Mutations in a nanobody directed at a DsrE family protein

The site considered here, on a DsrE family protein from Thermoplasmatales, mixes acidic, basic and nonpolar side chains across helices, loops and a short stretch of strand. A binder must cover the nonpolar groups while leaving nearby charges and backbone polar groups either paired or open to water. The binder is a 115-residue nanobody (VHH). All structures and binding effects described here are computed predictions, not measurements.

Target sequence: MADKALVIISSGEEAREKALTGIMYAVNAVKYKWLDDVRIIFFGPSEKLILSDDDEIRGNIEVIQKAGIIPTACAAIARDEGIEPKLIEMGIKVEYVGSIISSLIKEGYAVLTF

Starting nanobody sequence: QVQLVESGGALVQPGGSLRLSCAASGFILNIGLLRWYRQAPGKEREWVAGMYLKSGRTSYEDSVKGRFTISRDDARNTVYLQMNSLKPEDTAVYYCNVVNRDDYWGQGTQVTVSS

Predicted starting complex, target first:
């Protein structure tokens, strides 16, 4: 049974409530220590959504970062959209995520997608 | 060679002060997130404070607010953690971490607060 989760947030502005639900789950799982480890990857339209001037989104990302987690965004999408520098300014690591996701699956992380 | 090096850890009495340094070589401390962590013996590493390097915005863990302050010296490519009113529970190895395009960690510096 997995005691670690990878939360992949793909939904963007078009499905904003779904993205916020995934972020909220990751925040609460970290905050209340529901799991031994929680990782978060922004993979898709969510990479632009998290750059909005939304206090809820920024506040939630700060909670994750304070817990010692490094949120990651997909480099391919970030570069195609020209948003990589803004993501880095927010303290979000920008990497090709395919191998990272695969490695976490091999380590026994349960994958949740939003 | 790319690295972060912490320094300034020492043995101090309760109520004392220390200033830790985090010096970067091989890259510039101008973008990304710099964080201070600490790890006491037998405990998990915990976040202490952070600075968003471009904006200069800082944040602090509740138990250190008002006592610890992050500052920077761009000419020396160094970030500092000023620690005042030190308590025995601040005893730990303190680590500097920077996340920009890569994820960098220093080797840590020991702070011991004991009478």
């Amino acid at each position: 049974m997995a005691d670690k989760a990878l939360v992949i947030i793909s939904s963007g502005e078009e499905a904003r409530e779904k993205a916020l639900t995934g972020i909220m789950y990751a925040v609460n799982a970290v905050k209340y220590k529901w799991l031994d480890d929680v990782r978060i990857i922004f993979f898709g339209p969510s990479e632009k959504l998290i750059l909005s001037d939304d206090d809820e989104i920024r506040g939630n990302i700060e909670v994750i970062q304070k817990a010692g987690i490094i949120p990651t965004a997909c480099a391919a999408i970030a570069r195609d959209e020209g948003i990589e520098p803004k993501l880095i300014e927010m303290g979000i690591k920008v990497e090709y995520v395919g191998s990272i996701i695969s490695s976490l699956i091999k380590e026994g992380y349960a994958v949740l997608t939003f | 060679q790319v690295q972060l090096v912490e320094s300034g850890g020492a043995l101090v009495q309760p109520g004392g002060s220390l200033r830790l340094s985090c010096a970067a070589s091989g890259f510039i401390l101008n973008i990304g997130l710099l964080r201070w962590y600490r790890q006491a013996p037998g405990k998990e590493r915990e976040w202490v404070a952070g600075m968003y390097l471009k904006s200069g915005r800082t944040s602090y863990e509740d138990s250190v607010k008002g006592r610890f302050t992050i500052s920077r010296d761009d000419a020396r490519n160094t970030v500092y953690l000023q620690m005042n009113s030190l308590k025995p529970e601040d005893t730990a190895v303190y680590y500097c971490n920077v996340v920009n395009r890569d994820d960098y960690w220093g080797q840590g510096t020991q702070v011991t607060v004991s009478s």

Numbering is sequential along each chain and follows no antibody scheme, and all mutations are in the binder. In the starting model, CDR1 lays I31 against target I88 and E89 and L33 against target Q65, whose backbone accepts a hydrogen bond from binder R35. Framework residues Y37 and W47 rest on target G68 and K66, respectively. In CDR2, Y52 hydrogen-bonds to target Q65 and contacts target M90, while K54 and R57 form salt bridges with target E89 and E62. In CDR3, V99 lies on target I70 and K93, R101 reaches target E84 and I88, and D103 touches target I70.

In round 1, the variant with S59L in CDR2 and R101G in CDR3 is predicted to engage the target more strongly than the starting design. Binder S59 only grazes target K66, whereas leucine lies against both E62 and K66. Binder position 101 gives up its salt bridge with target E84 and its contact with I88, and the glycine forms a main-chain hydrogen bond with the backbone of target V94. Binder V99 also gains target I92, and binder D103 gains K93. Removing the side chain may let CDR3 settle against the target strand, although the two mutations are not tested separately. Both enter the parent sequence, the best design so far, on which the next round builds.

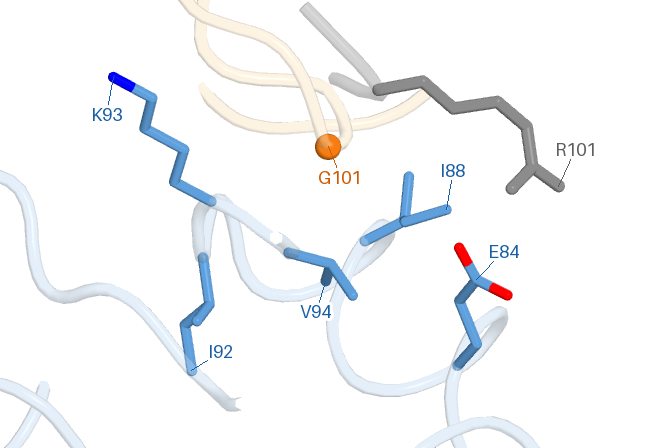
R101G is shown with target E84, I88 and V94, with the old side chain in gray, the new residue in orange and target residues in blue. Dashes in these pictures mark polar contacts in a single prediction; the description keeps to bonds found in a majority of the models.

Round 2 combines L59N and G101W, and predicted affinity falls far below that of the parent sequence. The model finds no reliable binding pose. Asparagine puts a polar amide where leucine meets target E62 and K66, and tryptophan adds a bulky ring where the backbone approaches target V94, so either could be responsible.

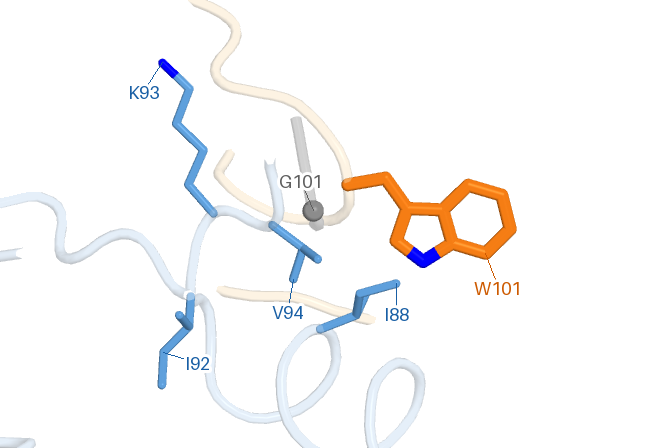
G101W is overlaid on the parent pose near target I88, I92, K93 and V94.

In round 3, Y52R with V99I is expected to weaken binding greatly. In the parent, binder Y52 meets target Q65 and M90, and binder V99 fits against target I70, G91, I92 and K93. The variant cannot be placed with confidence. Trading an aromatic ring for a charge may be costly, as may an extra carbon at a closely surrounded position.

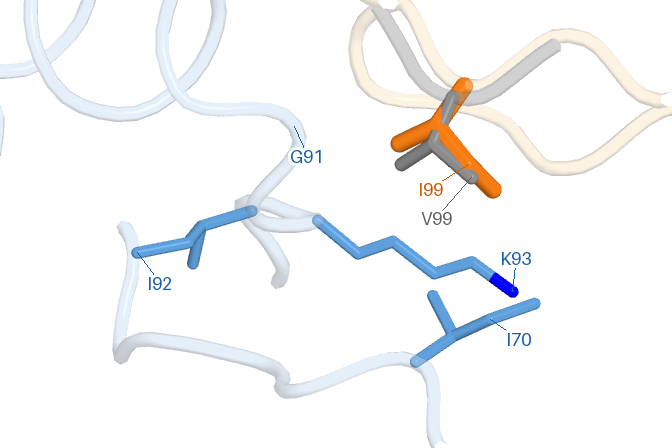
V99I is shown with target I70, G91, I92 and K93.

The G32S and R57K variant of round 4 is modelled as engaging the target far less strongly than the parent sequence. Binder G32, in CDR1, lightly brushes target I88, E89 and G91, and may leave little room for a side chain. Lysine retains the charge with which binder R57 pairs with target E62, but has a different reach. Without a dependable pose, the two effects cannot be separated.

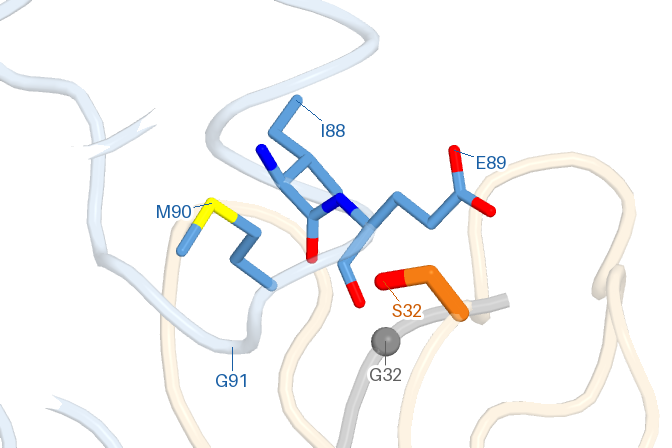
G32S is shown with target I88, E89, M90 and G91.

Round 5 pairs G32S with G101V, and computed affinity drops sharply. No convincing complex emerges. Both mutations replace glycines near the target segment from I88 to V94, so crowding or restricted backbone geometry is a plausible cause. The parent sequence remains that of round 1.

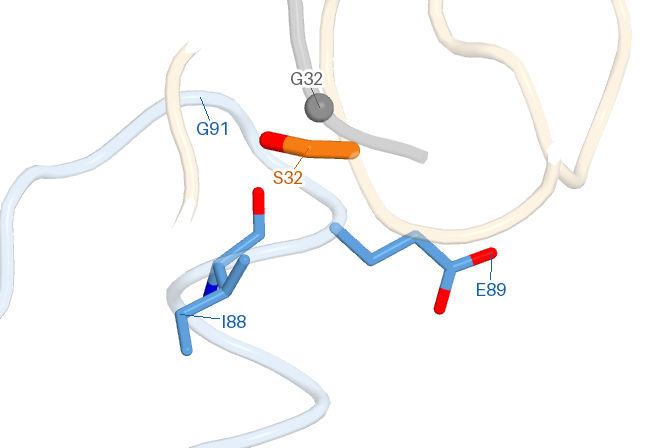
G32S is shown beside target I88, E89 and G91.

In round 6, R57E with D103E is expected to improve binding greatly. Binder D103 contacts target K93 without a salt bridge, and glutamate, one methylene longer, keeps the contact and adds the bridge. Binder position 57 loses its salt bridge with target E62 and has no steady partner. Elsewhere, binder R35 trades hydrogen bonds to the backbone of target Q65 and I69 for bonds to the Q65 side chain and G91 backbone. Binder W47 gains target G68, and binder Y52 loses its hydrogen bond to Q65. The new ion pair is an attractive explanation, but neither mutation is isolated, and the contacts show no direct benefit from R57E. Both are carried forward.

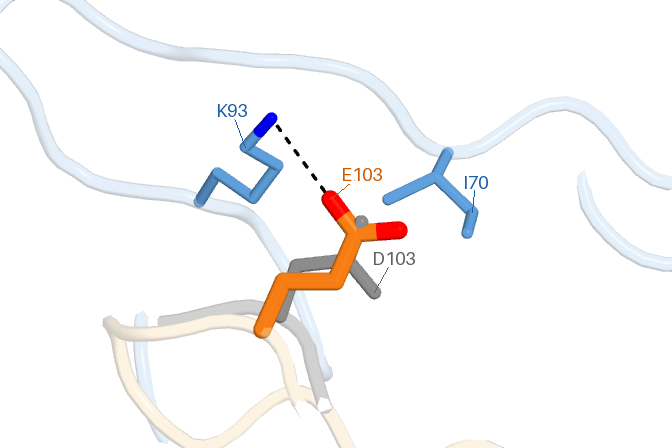
D103E is shown with target I70 and K93.

The G32L and L33Q variant of round 7 is predicted to engage the target much less strongly than the new parent sequence. Its binding mode is unresolved. Leucine adds bulk beside target I88, E89 and G91, while glutamine replaces the nonpolar side chain resting on target Q65, and either might unseat CDR1.

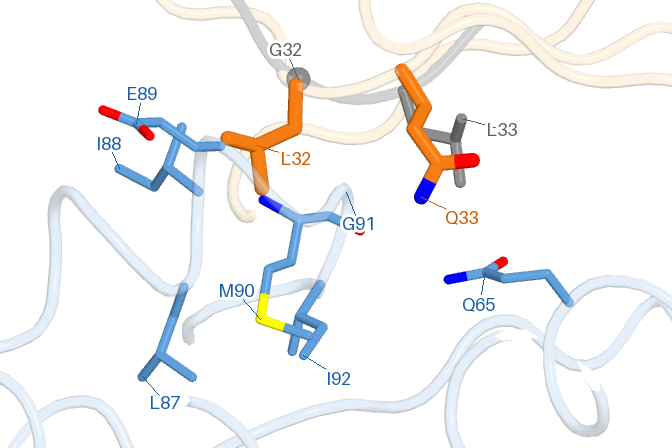
G32L and L33Q are overlaid on the parent pose near target Q65, I88, E89 and G91.

Round 8 introduces V99I and G101R, with a large decrease in predicted affinity. The variant has no trustworthy pose. Arginine at binder position 101 is accommodated in the starting design, but here it may disturb the backbone bond to target V94, while isoleucine may crowd the surface around target I70 and I92.

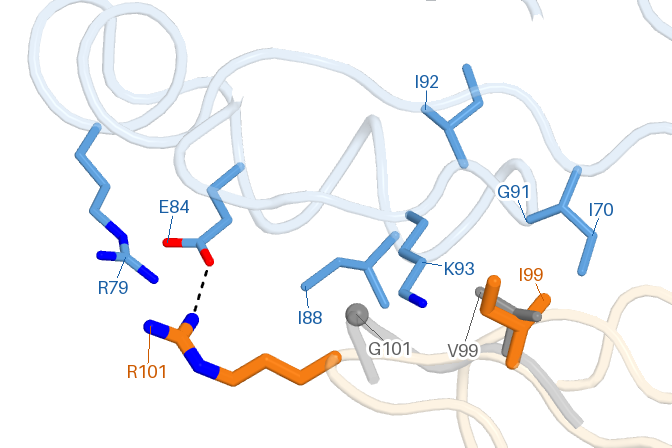
V99I and G101R are shown with target I70, E84, I88, I92 and K93.

In round 9, N97K with N100K is expected to weaken binding severely. These CDR3 asparagines make only glancing contact with target I70 and I88, respectively, and the variant cannot be positioned reliably. Such slight contacts do not explain the loss, although long cationic side chains may be unwelcome beside nonpolar residues or may alter the loop.

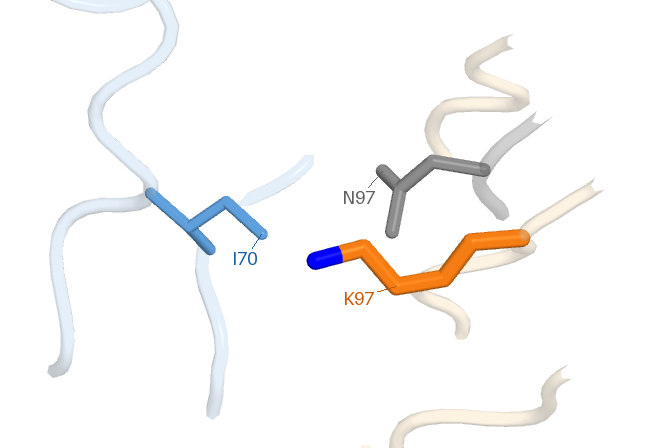
N97K is shown with target I70.

The G32I and E103D variant of round 10 is computed to engage the target far less strongly than the parent sequence. The nanobody adopts a different pose, in which its residue 32 leaves target I88, E89 and G91 and lies against Q65 and K66. Binder D103 has no persistent contact, so the salt bridge to target K93 is gone. Earlier parents hold their pose with aspartate, which casts suspicion on the isoleucine without isolating it.

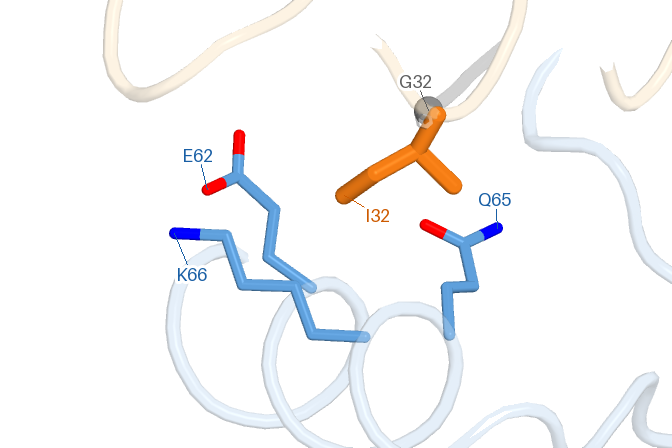
G32I is shown near target E62, Q65 and K66, with the parent binder overlaid on the new pose.

Round 11 combines Y52S and G101F, and modelled affinity is greatly reduced. Serine removes the ring that covers target M90, and phenylalanine adds one where the binder backbone bonds to target V94. Either could destabilize the complex, for which no credible arrangement is found.

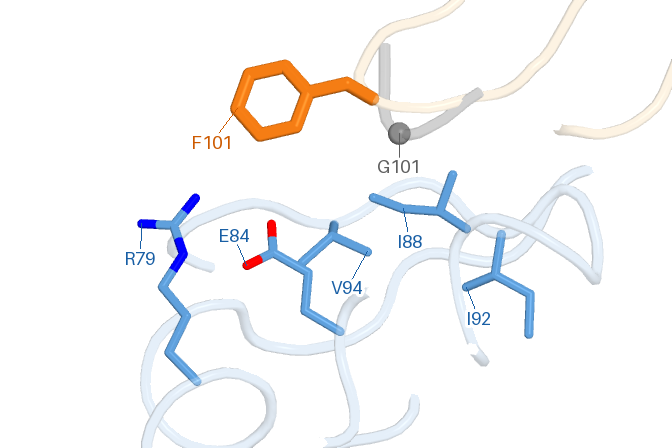
G101F is overlaid on the parent pose near target E84, I88, I92 and V94.

In round 12, L59I alone is expected to weaken binding. In the current parent, binder L59 only skims target E62 and Q65. Isoleucine makes fuller contact with both, while binder R35 loses its contact with target I70. Branching closer to the backbone may shift the neighboring interface, but the contacts do not clearly account for the result.

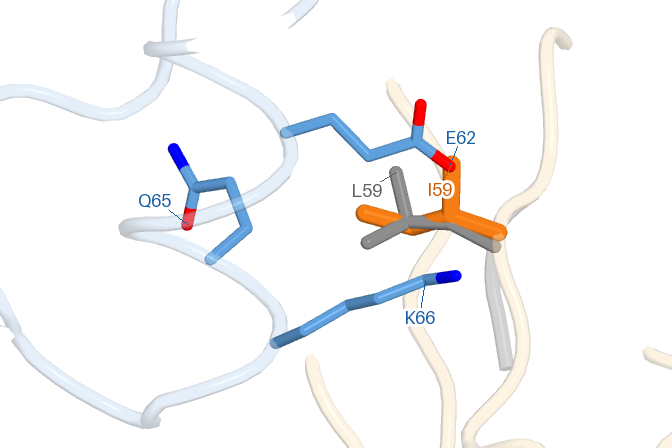
L59I is shown with target E62, Q65 and K66.

The G101Q variant of round 13 is predicted to engage the target far less strongly than the parent sequence. Glutamine rests on target I88, as the original arginine does, and the backbone bond to target V94 disappears. Binder R35 loses its hydrogen bonds to target Q65 and G91, and binder Y37 loses its bond to the backbone of target G68. Binder Y52 regains its bond to Q65, but binder E57 now sits near the like charge of target E62. This single mutation suggests that a side chain at position 101 obstructs close backbone pairing, in keeping with every other replacement tried there.

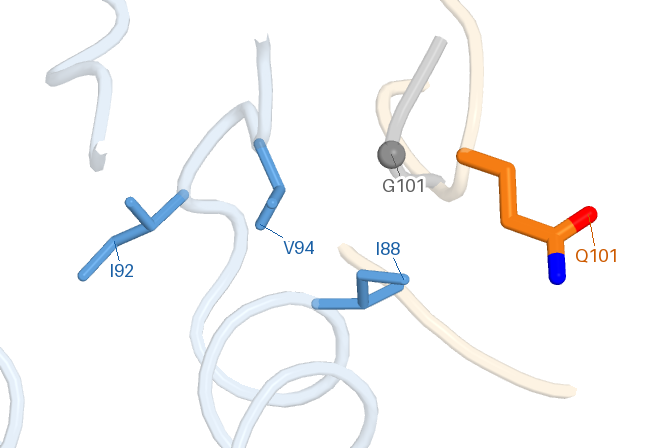
G101Q is shown with target I88, I92 and V94.

Round 14 tests Y52W, and computed affinity decreases relative to the parent sequence. Tryptophan keeps the contact with target M90, adds a hydrogen bond to its backbone and reaches target Q65. Binder L59 gains target K66, while binder R35 loses I70. These mostly added contacts do not explain the decrease, though the larger ring may fit less comfortably.

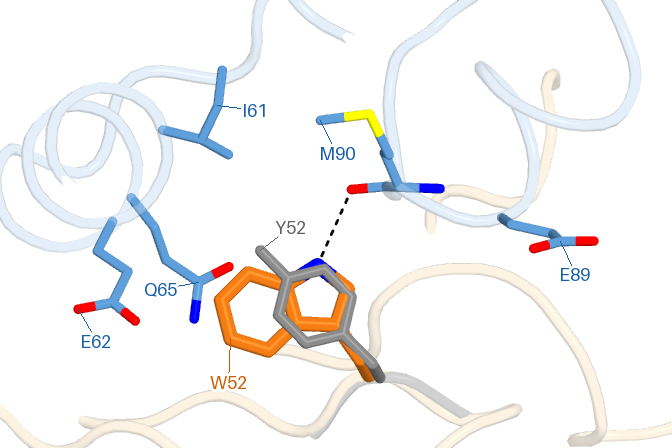
Y52W is shown with target E62, Q65, E89 and M90.

In round 15, E103Q is expected to weaken binding greatly. Glutamine has nearly the shape of glutamate but cannot form its salt bridge with target K93, and the variant yields no well-defined complex. The negative charge therefore appears important in this parent, and length alone seems insufficient.

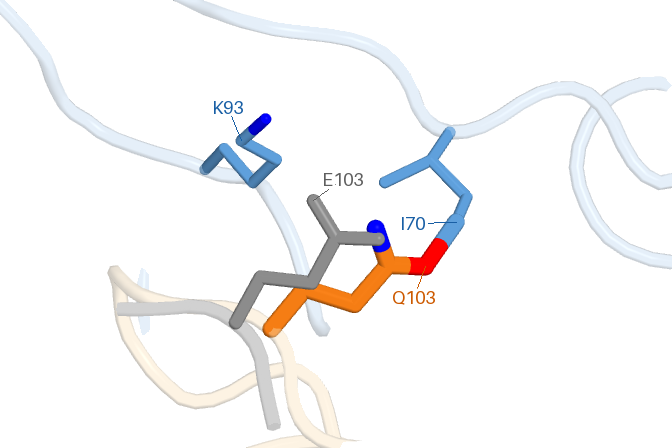
E103Q is shown with target I70 and K93.

The R35S variant of round 16 is predicted to engage the target more strongly than the parent sequence. Binder R35 contacts target I70 and hydrogen-bonds to Q65 and the backbone of G91, whereas serine has no lasting contact. Binder Y37 also loses its backbone bond to target G68. In exchange, binder Y52 rests against and hydrogen-bonds to target Q65, and framework E44 forms a salt bridge with target K33. Arginine is bulky and costly to remove from water, so its hydrogen bonds may not repay its burial. R35S joins the parent sequence.

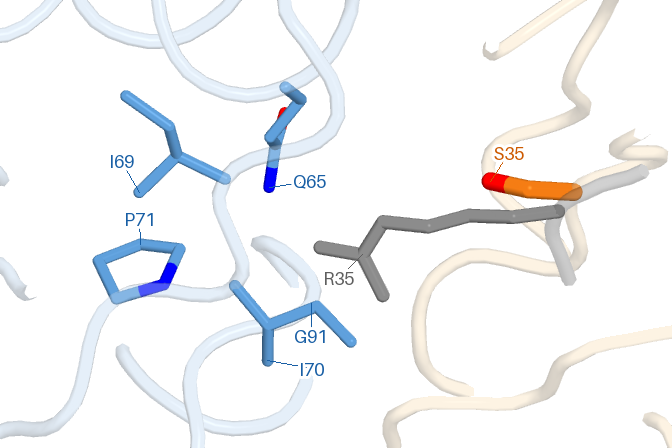
R35S is shown with target Q65, I69, I70 and G91.

Round 17 introduces G32H, and predicted affinity falls steeply. The light contact of glycine with target I88, E89 and G91 gives way to a complex that cannot be modelled with confidence. Here position 32 changes alone, supporting the inference that it needs the small size or backbone freedom of glycine. The mutation is not retained.

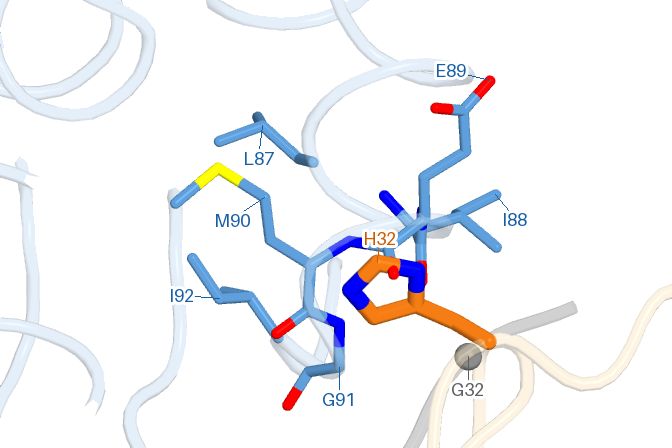
G32H is overlaid on the parent pose near target I88, E89, M90 and G91.

The best design overall is that of round 16, carrying R35S, R57E, S59L, R101G and D103E. It is predicted to bind far better than the starting design, and its interface is modelled with confidence.

Final nanobody sequence: QVQLVESGGALVQPGGSLRLSCAASGFILNIGLLSWYRQAPGKEREWVAGMYLKSGETLYEDSVKGRFTISRDDARNTVYLQMNSLKPEDTAVYYCNVVNGDEYWGQGTQVTVSS

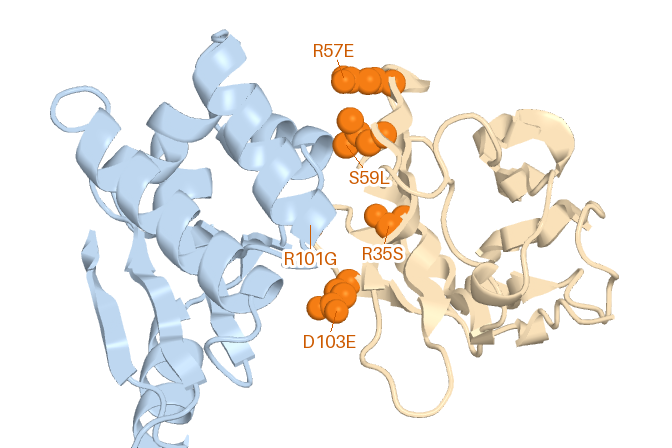
The whole final complex is shown with the target in pale blue, the binder in pale orange and the side chains that differ from the start as orange spheres.

The predictions favor a binder whose CDR3 lies close against the target strand. Glycine at binder position 101 allows backbone hydrogen bonds with target I92 and V94, and glutamate at 103 pairs with target K93. Binder V99 covers target I70 and G91 through K93, although isoleucine there is disfavored only in combination with other mutations. Outside CDR3, the models prefer glycine at binder position 32, serine over arginine at 35, tyrosine over tryptophan at 52 and leucine over isoleucine at 59.

Binder I31, L33, Y37 and W47 supply the surrounding nonpolar contact, and binder E44 and K54 pair with target K33 and E89, though none is tested alone. Binder E57 ends up near the like charge of target E62, so its own value is uncertain. The predictions argue most clearly against adding side chains at binder positions 32 and 101 or neutralizing 103, and also against the lysine pair at 97 and 100. On this surface they appear to reward close backbone fit and a well-placed charge more than additional side-chain contact.